A binder for this response regulatory domain-containing protein from an unclassified Bosea faces a mixed surface. Acidic and basic side chains lie among small nonpolar patches, much of the site is loop, and any polar group that loses its water needs a new partner.

Target sequence: MSSLVVLVVEDDAMIRMDVVSMIEDAGIEVVEASNADEAILLLESRPEITVVFTDIEMPGSMNGLKLAFAVRDRWPPVTIIIASGRIRPQPDEMPTDVTFLRKPYSEASVMEAVRRAA

Starting antibody Fv: VH: QVQLQQSGPGLVKPSQTLSLTCAISGDSITSENVYWNWIRQSPSRGLEWLGRIKYLGLFANDYALSVKSRITINPDTSKNQFSLQLNSVTPEDTAVYYCARVYETKTSEDTIWGQGTLVTVSS VL: DIQMTQSPSSLSASVGDRVTITCRASQTIYSKLAWYQQKPGKAPKLLIYAASNLASGVPSRFSGSGSGTDFTLTISSLQPEDFATYYCQQDYVGSTFGQGTKVEIK

Co-folded model of the target and the binder:
């Protein structure tokens, strides 16, 4: 069984730092990205990534929902967690087998989502 | 250049559905990075955000908990407009209702508001 | 539900005075806070976004500060056209307005 490596995609540096700390404090390796383009590059270069934890809303070429569809298409074994505090797509409007996590985050809610992805 | 034009009845009876429409000119309802909001204002409660929709390749929404069981915001891409439906209204729903275009990250650009519609809920 | 509490509810000040309005969130909203000005009969106008950034066309006498739960709007030298009601708004989880602060010119 491979260890978990979580790619956290969040454009807000303070929110990203908080989420990364929650996951790392549980002994899980985290890779960070501040936008979808960075996330794609990391997925292409780091095959050990097993989970993508992305905010749904991000500036740049691709929002988090579009990123989630791209991950499902190009890296089907990778588990996807979509987080949002400002909008919620309908279940049939998200990629298959995606965990949705509503902000505000707690350590309990973040870790439940990450452990379920294992 | 972006303008929001509201329409809908100004008087609604208790227990009925409040229905308003916001027509968009100078922008598209499918523009990326913008929210399409409904906000209301009354003397007793001040400004109250009701909900919003956003196009992310498909439409997503978010509703205020206080009205979540009664509210629907629907896009109409063919008419470039969006609507508010609020079911089972009471006199406490009497307010001036605004639609608003709000940029996702709230950069240096102003928000754009509709002209406001006073809706009175009375028998 | 993130509650936003403004203080004071109203104030009176003279032209040239420094005015400070505060807004407190019931939990951290990081810097996801905006300030609006509303004059009678008009829709609100954005003044400050992301807690401290001045919106386009807003005079430099307006400034915002704070992060987390405690935020401040400052008008460094009050002008006659600044008579208005001011609102904070959080936009981290859903959206919530403060109850407003009415500023009256003596």
């Amino acid at each position: 069984m491979s260890s978990l490596v979580v790619l956290v995609v969040e454009d807000d540096a303070m929110i990203r730092m908080d989420v990364v700390s929650m996951i790392e404090d549980a002994g899980i390796e985290v890779v960070e990205a501040s936008n979808a383009d960075e996330a794609i590059l990391l997925l292409e270069s780091r095959p050990e990534i097993t989970v993508v934890f992305t905010d749904i809303e991000m500036p740049g070429s691709m929002n988090g929902l579009k990123l989630a569809f791209a991950v499902r298409d190009r890296w089907p074994p990778v588990t996807i967690i979509i987080a949002s505090g400002r909008i919620r797509p309908q279940p049939d409007e998200m990629p298959t087998d995606v965990t949705f996590l509503r902000k505000p985050y707690s350590e309990a809610s973040v870790m439940e989502a990450v452990r379920r992805a294992a | 250049q972006v303008q929001l034009q509201q329409s809908g009845p100004g008087l609604v009876k208790p227990s009925q559905t409040l229905s308003l429409t916001c027509a968009i000119s100078g922008d598209s309802i499918t523009s990326e990075n913008v929210y399409w909001n409904w906000i209301r204002q009354s003397p007793s409660r001040g400004l109250e955000w009701l909900g919003r929709i956003k196009y992310l390749g498909l439409f997503a929404n978010d509703y205020a908990l206080s009205v979540k069981s009664r509210i629907t915001i629907n896009p109409d891409t063919s008419k470039n407009q969006f609507s508010l439906q609020l079911n089972s209204v009471t006199p406490e729903d009497t307010a001036v209702y605004y639609c608003a275009r709000v940029y996702e990250t709230k950069t240096s650009e102003d928000t754009i508001w509709g002209q406001g519609t006073l809706v009175t809920v009375s028998s | 539900d993130i509650q936003m509490t403004q203080s004071p509810s109203s104030l009176s000040a003279s032209v040239g005075d420094r005015v400070t309005i505060t807004c407190r969130a019931s939990q951290t909203i990081y810097s996801k806070l905006a300030w609006y000005q509303q004059k009678p009969g008009k829709a609100p106008k954005l003044l400050i976004y992301a807690a401290s950034n001045l919106a386009s066309g807003v005079p430099s006498r307006f400034s915002g500060s704070g992060s987390g739960t405690d935020f401040t709007l400052t008008i460094s030298s009050l002008q006659p056209e600044d008579f208005a009601t001011y609102y904070c708004q959080q936009d981290y989880v859903g959206s919530t307005f403060g109850q407003g602060t009415k500023v009256e010119i003596k």

Binder residues are marked HC (heavy chain) or LC (light chain), and unmarked residues belong to the target; numbering is sequential along each chain. All structures are computed, and every effect comes from comparing predicted interfaces, not from measurement. Each variant is judged against the parent sequence, the best design so far.

## Variant 1: LC 92 and 94

LC Tyr92Thr + Gly94Phe is predicted to be strongly deleterious. In the parent, LC Tyr92 rests against Ile15, Lys103 and Pro104, while LC Gly94 forms a main-chain hydrogen bond with Gly85. Losing one ring and crowding a close backbone approach with another could both hurt, but the variant cannot be placed reliably.

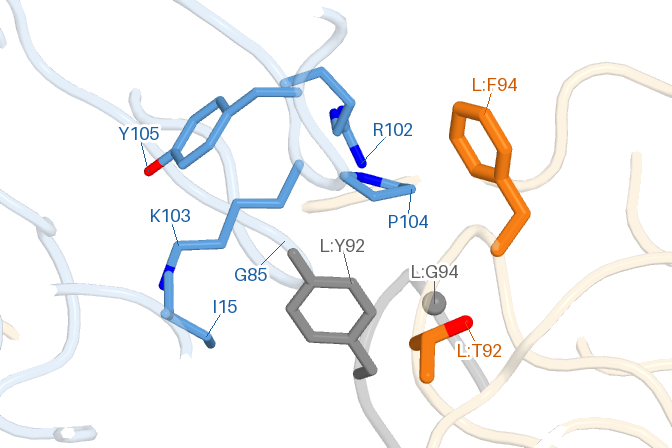
LC Tyr92Thr + Gly94Phe near Ile15, Gly85, Lys103 and Pro104, with old side chains gray, new ones orange and target residues blue. Here and below, any dashes link polar atoms that lie close in one sampled model; the description keeps to bonds found in a majority of the models.

## Variant 2: HC 59 and LC 30

HC Phe59Leu + LC Tyr30Phe ranks far lower. HC Phe59 only grazes Glu93, whereas LC Tyr30 covers helical Met14, Ile15 and Asp18 and hydrogen-bonds to Asp18. Phenylalanine lacks the necessary hydroxyl, a plausible cost, though the binding mode is too uncertain to confirm it.

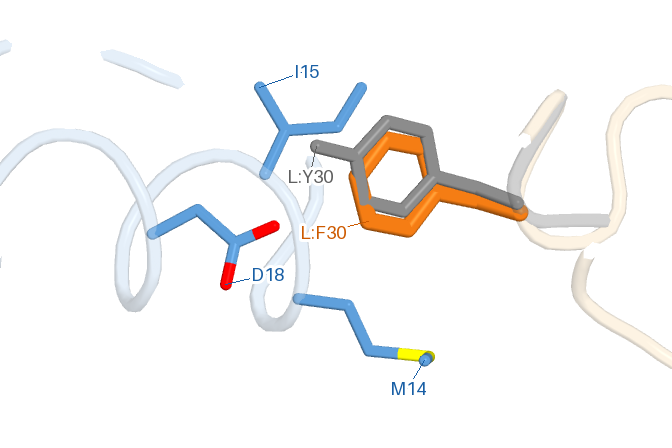
LC Tyr30Phe laid onto the parent's pose beside Met14, Ile15 and Asp18.

## Variant 3: HC 58

HC Leu58Val comes out ahead in the prediction. Leucine touches Leu65 and Glu93; valine keeps only Glu93. The shorter side chain may fit more comfortably, although the contacts alone do not explain the gain. This variant becomes the parent sequence.

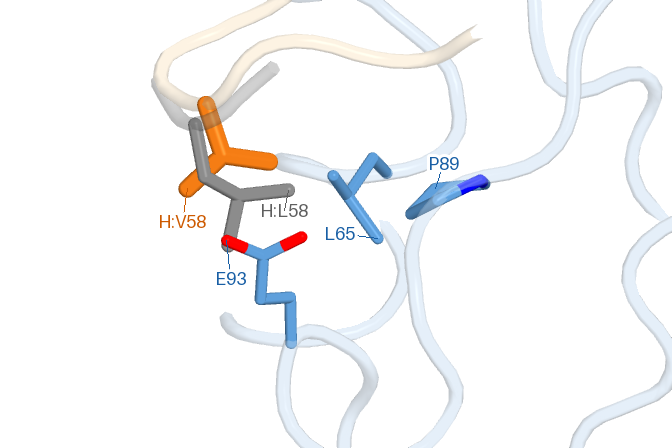
HC Leu58Val near Leu65, Pro89 and Glu93.

## Variant 4: LC 30 and 93

LC Tyr30Lys + Val93Leu is predicted to impair binding severely. The lysine merely brushes Ile15, and the leucine shifts from Lys103 and Pro104 to Gly85 and Arg86. LC Lys32 also loses its salt bridge to Asp12, and LC Tyr92 leaves Ile15 and Lys103, suggesting that the light chain's whole grip loosens.

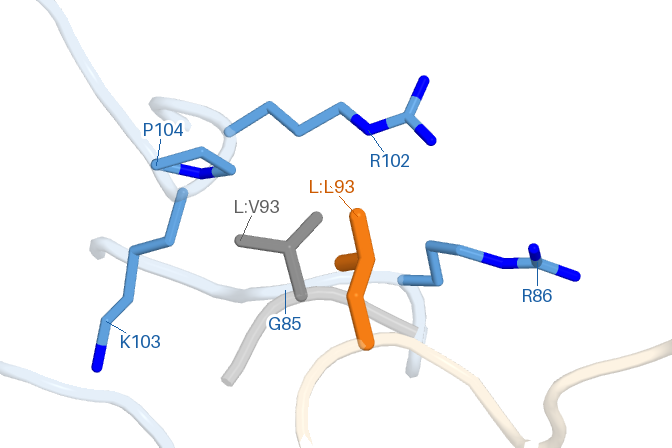
LC Val93Leu among Gly85, Arg86, Lys103 and Pro104.

## Variant 5: LC 92

Alone, LC Tyr92Thr ranks lower. Threonine gives up the ring's contacts with Ile15, Lys103 and Pro104 for a glancing approach to Gly85 and Arg86. It is probably too short to span this nonpolar patch.

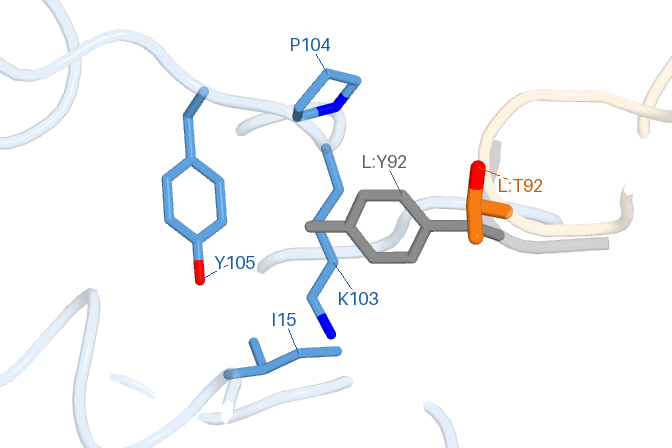
LC Tyr92Thr beside Ile15, Lys103 and Pro104.

## Variant 6: HC 57, 60, 61 and LC 93

HC Gly57Gln + HC Ala60Trp + HC Asn61Tyr + LC Val93Leu is predicted to destabilize the complex greatly. The glutamine adds only faint contacts, and the leucine adds Gly85. Like the alanine, the tryptophan meets Ile87 and Pro89, but it trades Arg88 for Ile56, while HC 61 loses its main-chain hydrogen bond to Arg88. Added bulk may pry the loops apart, though no mutation is isolated.

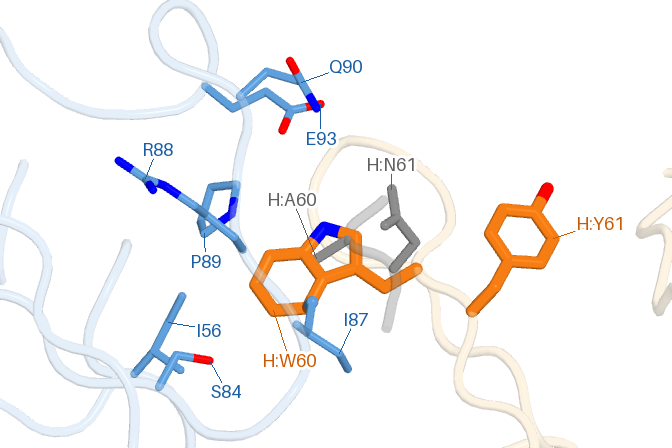
HC Ala60Trp + Asn61Tyr near Ile56, Ile87, Arg88 and Pro89.

## Variant 7: HC 60 and LC 27, 30, 91

HC Ala60Trp + LC Gln27Val + LC Tyr30Trp + LC Asp91Trp falls far behind in the prediction. LC Gln27 scarcely reaches Pro104, but the tryptophans replace a compact alanine, the hydroxyl-bearing partner of Asp18, and a carboxylate paired with Arg86. No dependable structure emerges to separate these possible costs.

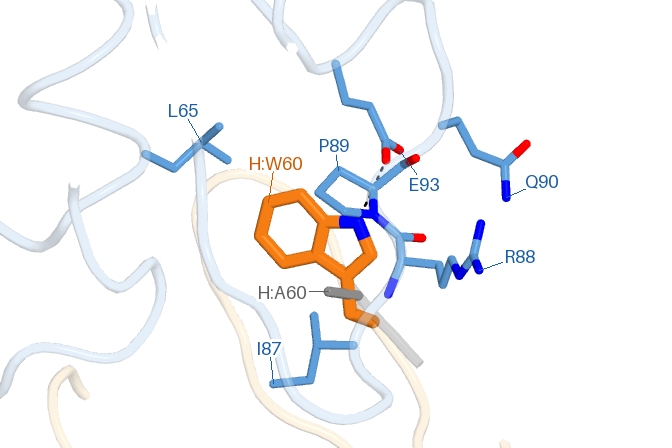
HC Ala60Trp beside Ile87, Arg88 and Pro89.

## Variant 8: HC 35 and LC 53

HC Tyr35Leu + LC Asn53Ser is predicted to improve binding. The tyrosine hydrogen-bonds to Glu57 and Arg86 and leans on Ile87; leucine hardly reaches them. LC 53 has no lasting target contact either way. HC Arg52 now meets Ile87, so neighbors may use the freed space, but the gain has no clear explanation. Both mutations are carried forward.

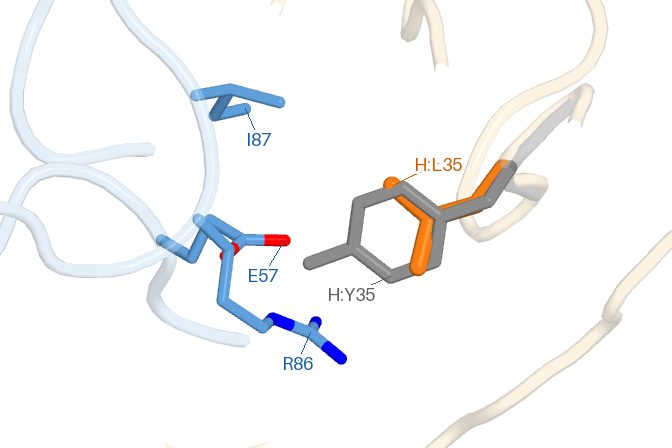
HC Tyr35Leu facing Glu57, Arg86 and Ile87.

## Variant 9: HC 103

The prediction places HC Tyr103His behind the parent. Neither ring makes steady contact with the target, so any effect is probably indirect, perhaps through the shape of CDR-H3.

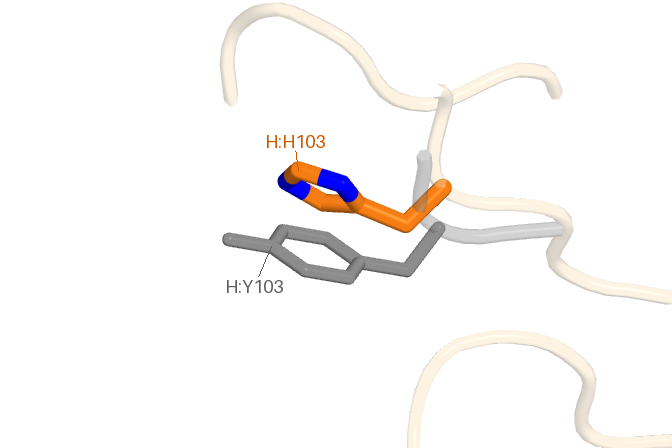
HC Tyr103His, with no target residue near enough to draw.

## Variant 10: HC 58 and LC 30, 91, 94

HC Val58Ala + LC Tyr30Asn + LC Asp91Gly + LC Gly94Leu ranks much lower. The mutations trim the side chain against Glu93, remove the ring over the helix, delete a charge partner of Arg86 and add bulk beside Gly85. The modelled arrangement is unreliable, leaving their separate roles unknown.

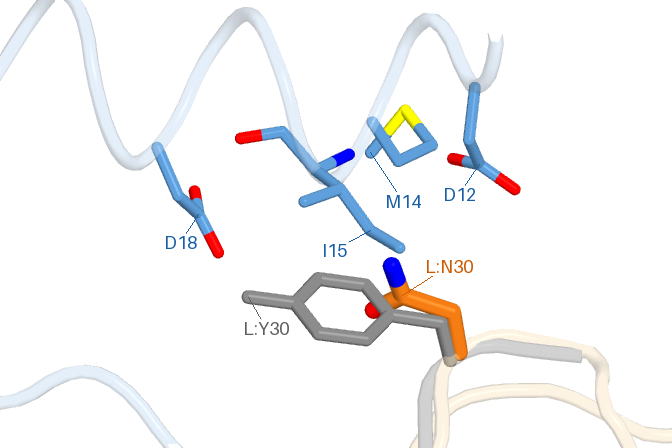
LC Tyr30Asn laid onto the parent's pose near Met14, Ile15 and Asp18.

## Variant 11: HC 35, 60 and LC 92, 93

HC Leu35Ser + HC Ala60Pro + LC Tyr92Glu + LC Val93Ile is predicted to be highly deleterious. Proline and isoleucine preserve their predecessors' contacts, while serine falls out of reach. Glutamate gains a salt bridge to Lys103 but abandons Ile15 and Pro104. An exposed ion pair may be poor compensation for nonpolar burial, although the other mutations could contribute.

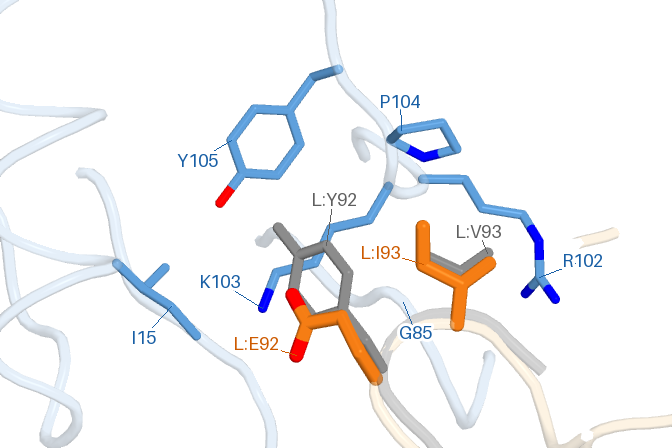
LC Tyr92Glu + Val93Ile near Ile15, Lys103 and Pro104.

## Variant 12: HC 52 and LC 30

HC Arg52Lys + LC Tyr30Trp comes out far behind in the prediction. The lysine exchanges contact with Ile87 for a salt bridge to Glu57, and HC Leu56 loses its hold on Ile87 and its backbone bond to Asn63. Tryptophan still covers the helix but makes no hydrogen bond to Asp18. Either mutation could be responsible.

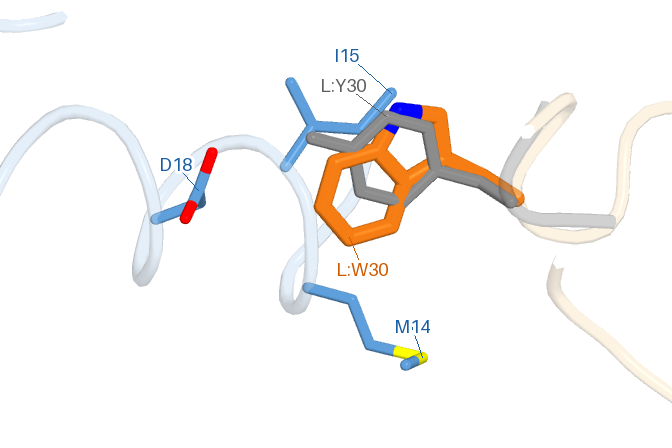
LC Tyr30Trp against Met14, Ile15 and Asp18.

## Variant 13: HC 29, 61, 110 and 111

HC Ile29Val + Asn61Tyr + Asp110Ile + Thr111Val ranks higher. Only HC 61 engages the target, and tyrosine retains asparagine's main-chain bond to Arg88, so the loss of that bond in variant 6 probably depends on the accompanying mutations. HC Arg52 moves from Ile87 to Arg86, and HC Asp62 regains Ile87. The benefit cannot be assigned to one mutation, and all four enter the parent sequence.

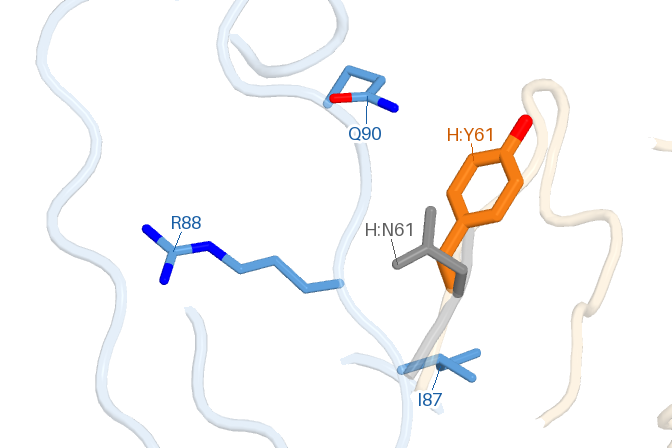
HC Asn61Tyr beside Ile87, Arg88 and Gln90.

## Variant 14: LC 92

LC Tyr92Asn is predicted to destabilize the complex. Asparagine only skims Ile15, Gly85 and Arg86, leaving Lys103 and Pro104, and the salt bridge from LC Lys32 to Asp12 disappears. As with threonine, a small polar group seems unable to replace the broad ring.

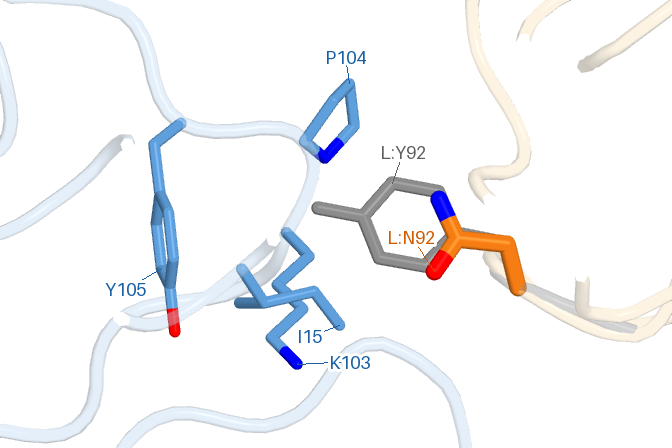
LC Tyr92Asn near Ile15, Lys103 and Pro104.

## Variant 15: HC 61 and 104

HC Tyr61Asn + Glu104Ser is predicted to impair binding sharply. The backbone bond to Arg88 survives, but serine loses the glutamate's salt bridge to Arg86. That pairing may outweigh the glutamate's unfavorable closeness to Glu57, though removing the tyrosine could also matter.

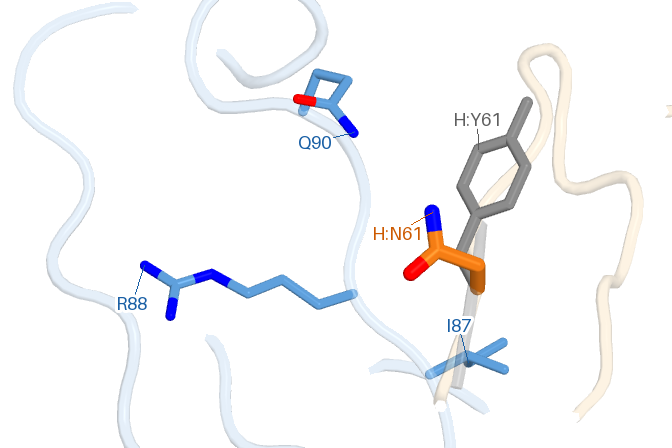
HC Tyr61Asn beside Ile87, Arg88 and Gln90.

## What the predictions favor

Variant 13 is the best design, ranking far above the start with a confidently modelled interface. It carries HC Ile29Val + Tyr35Leu + Leu58Val + Asn61Tyr + Asp110Ile + Thr111Val and LC Asn53Ser.

Its sequence: VH: QVQLQQSGPGLVKPSQTLSLTCAISGDSVTSENVLWNWIRQSPSRGLEWLGRIKYLGVFAYDYALSVKSRITINPDTSKNQFSLQLNSVTPEDTAVYYCARVYETKTSEIVIWGQGTLVTVSS VL: DIQMTQSPSSLSASVGDRVTITCRASQTIYSKLAWYQQKPGKAPKLLIYAASSLASGVPSRFSGSGSGTDFTLTISSLQPEDFATYYCQQDYVGSTFGQGTKVEIK

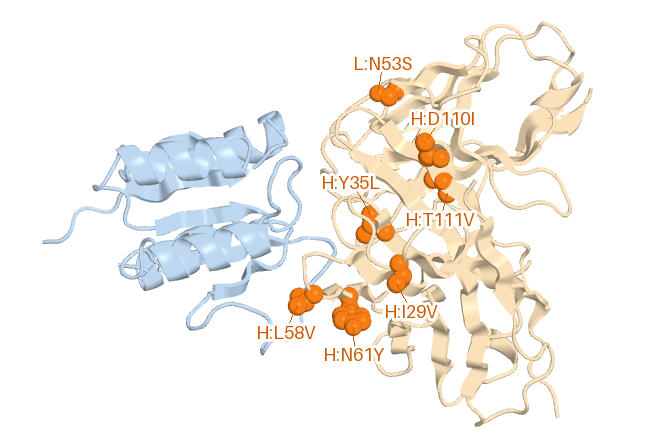
The final complex, with the target pale blue, the binder pale orange and side chains that differ from the start as orange spheres.

The predictions favor tyrosine at LC 92, spanning Ile15, Lys103 and Pro104. They also favor it at LC 30, where ring and hydroxyl both engage the helix, although every replacement there accompanies other mutations.

The modelled charge pairs call for carboxylates at LC 91 and HC 104 for Arg86 and at HC 62 for Arg102, and for lysines at HC 54 for Glu57 and LC 32 for Asp12. Main-chain bonds join HC 61 to Arg88, LC Gly94 to Gly85 and HC Leu56 to Asn63. Modest nonpolar side chains complete the fit: valine at HC 58 and LC 93, and alanine at HC 60.

The changes to avoid are small polar residues at LC 92 and, less certainly, added bulk at HC 60 or LC 94, loss of the Arg86 partners, and new salt bridges gained at the expense of nonpolar contact.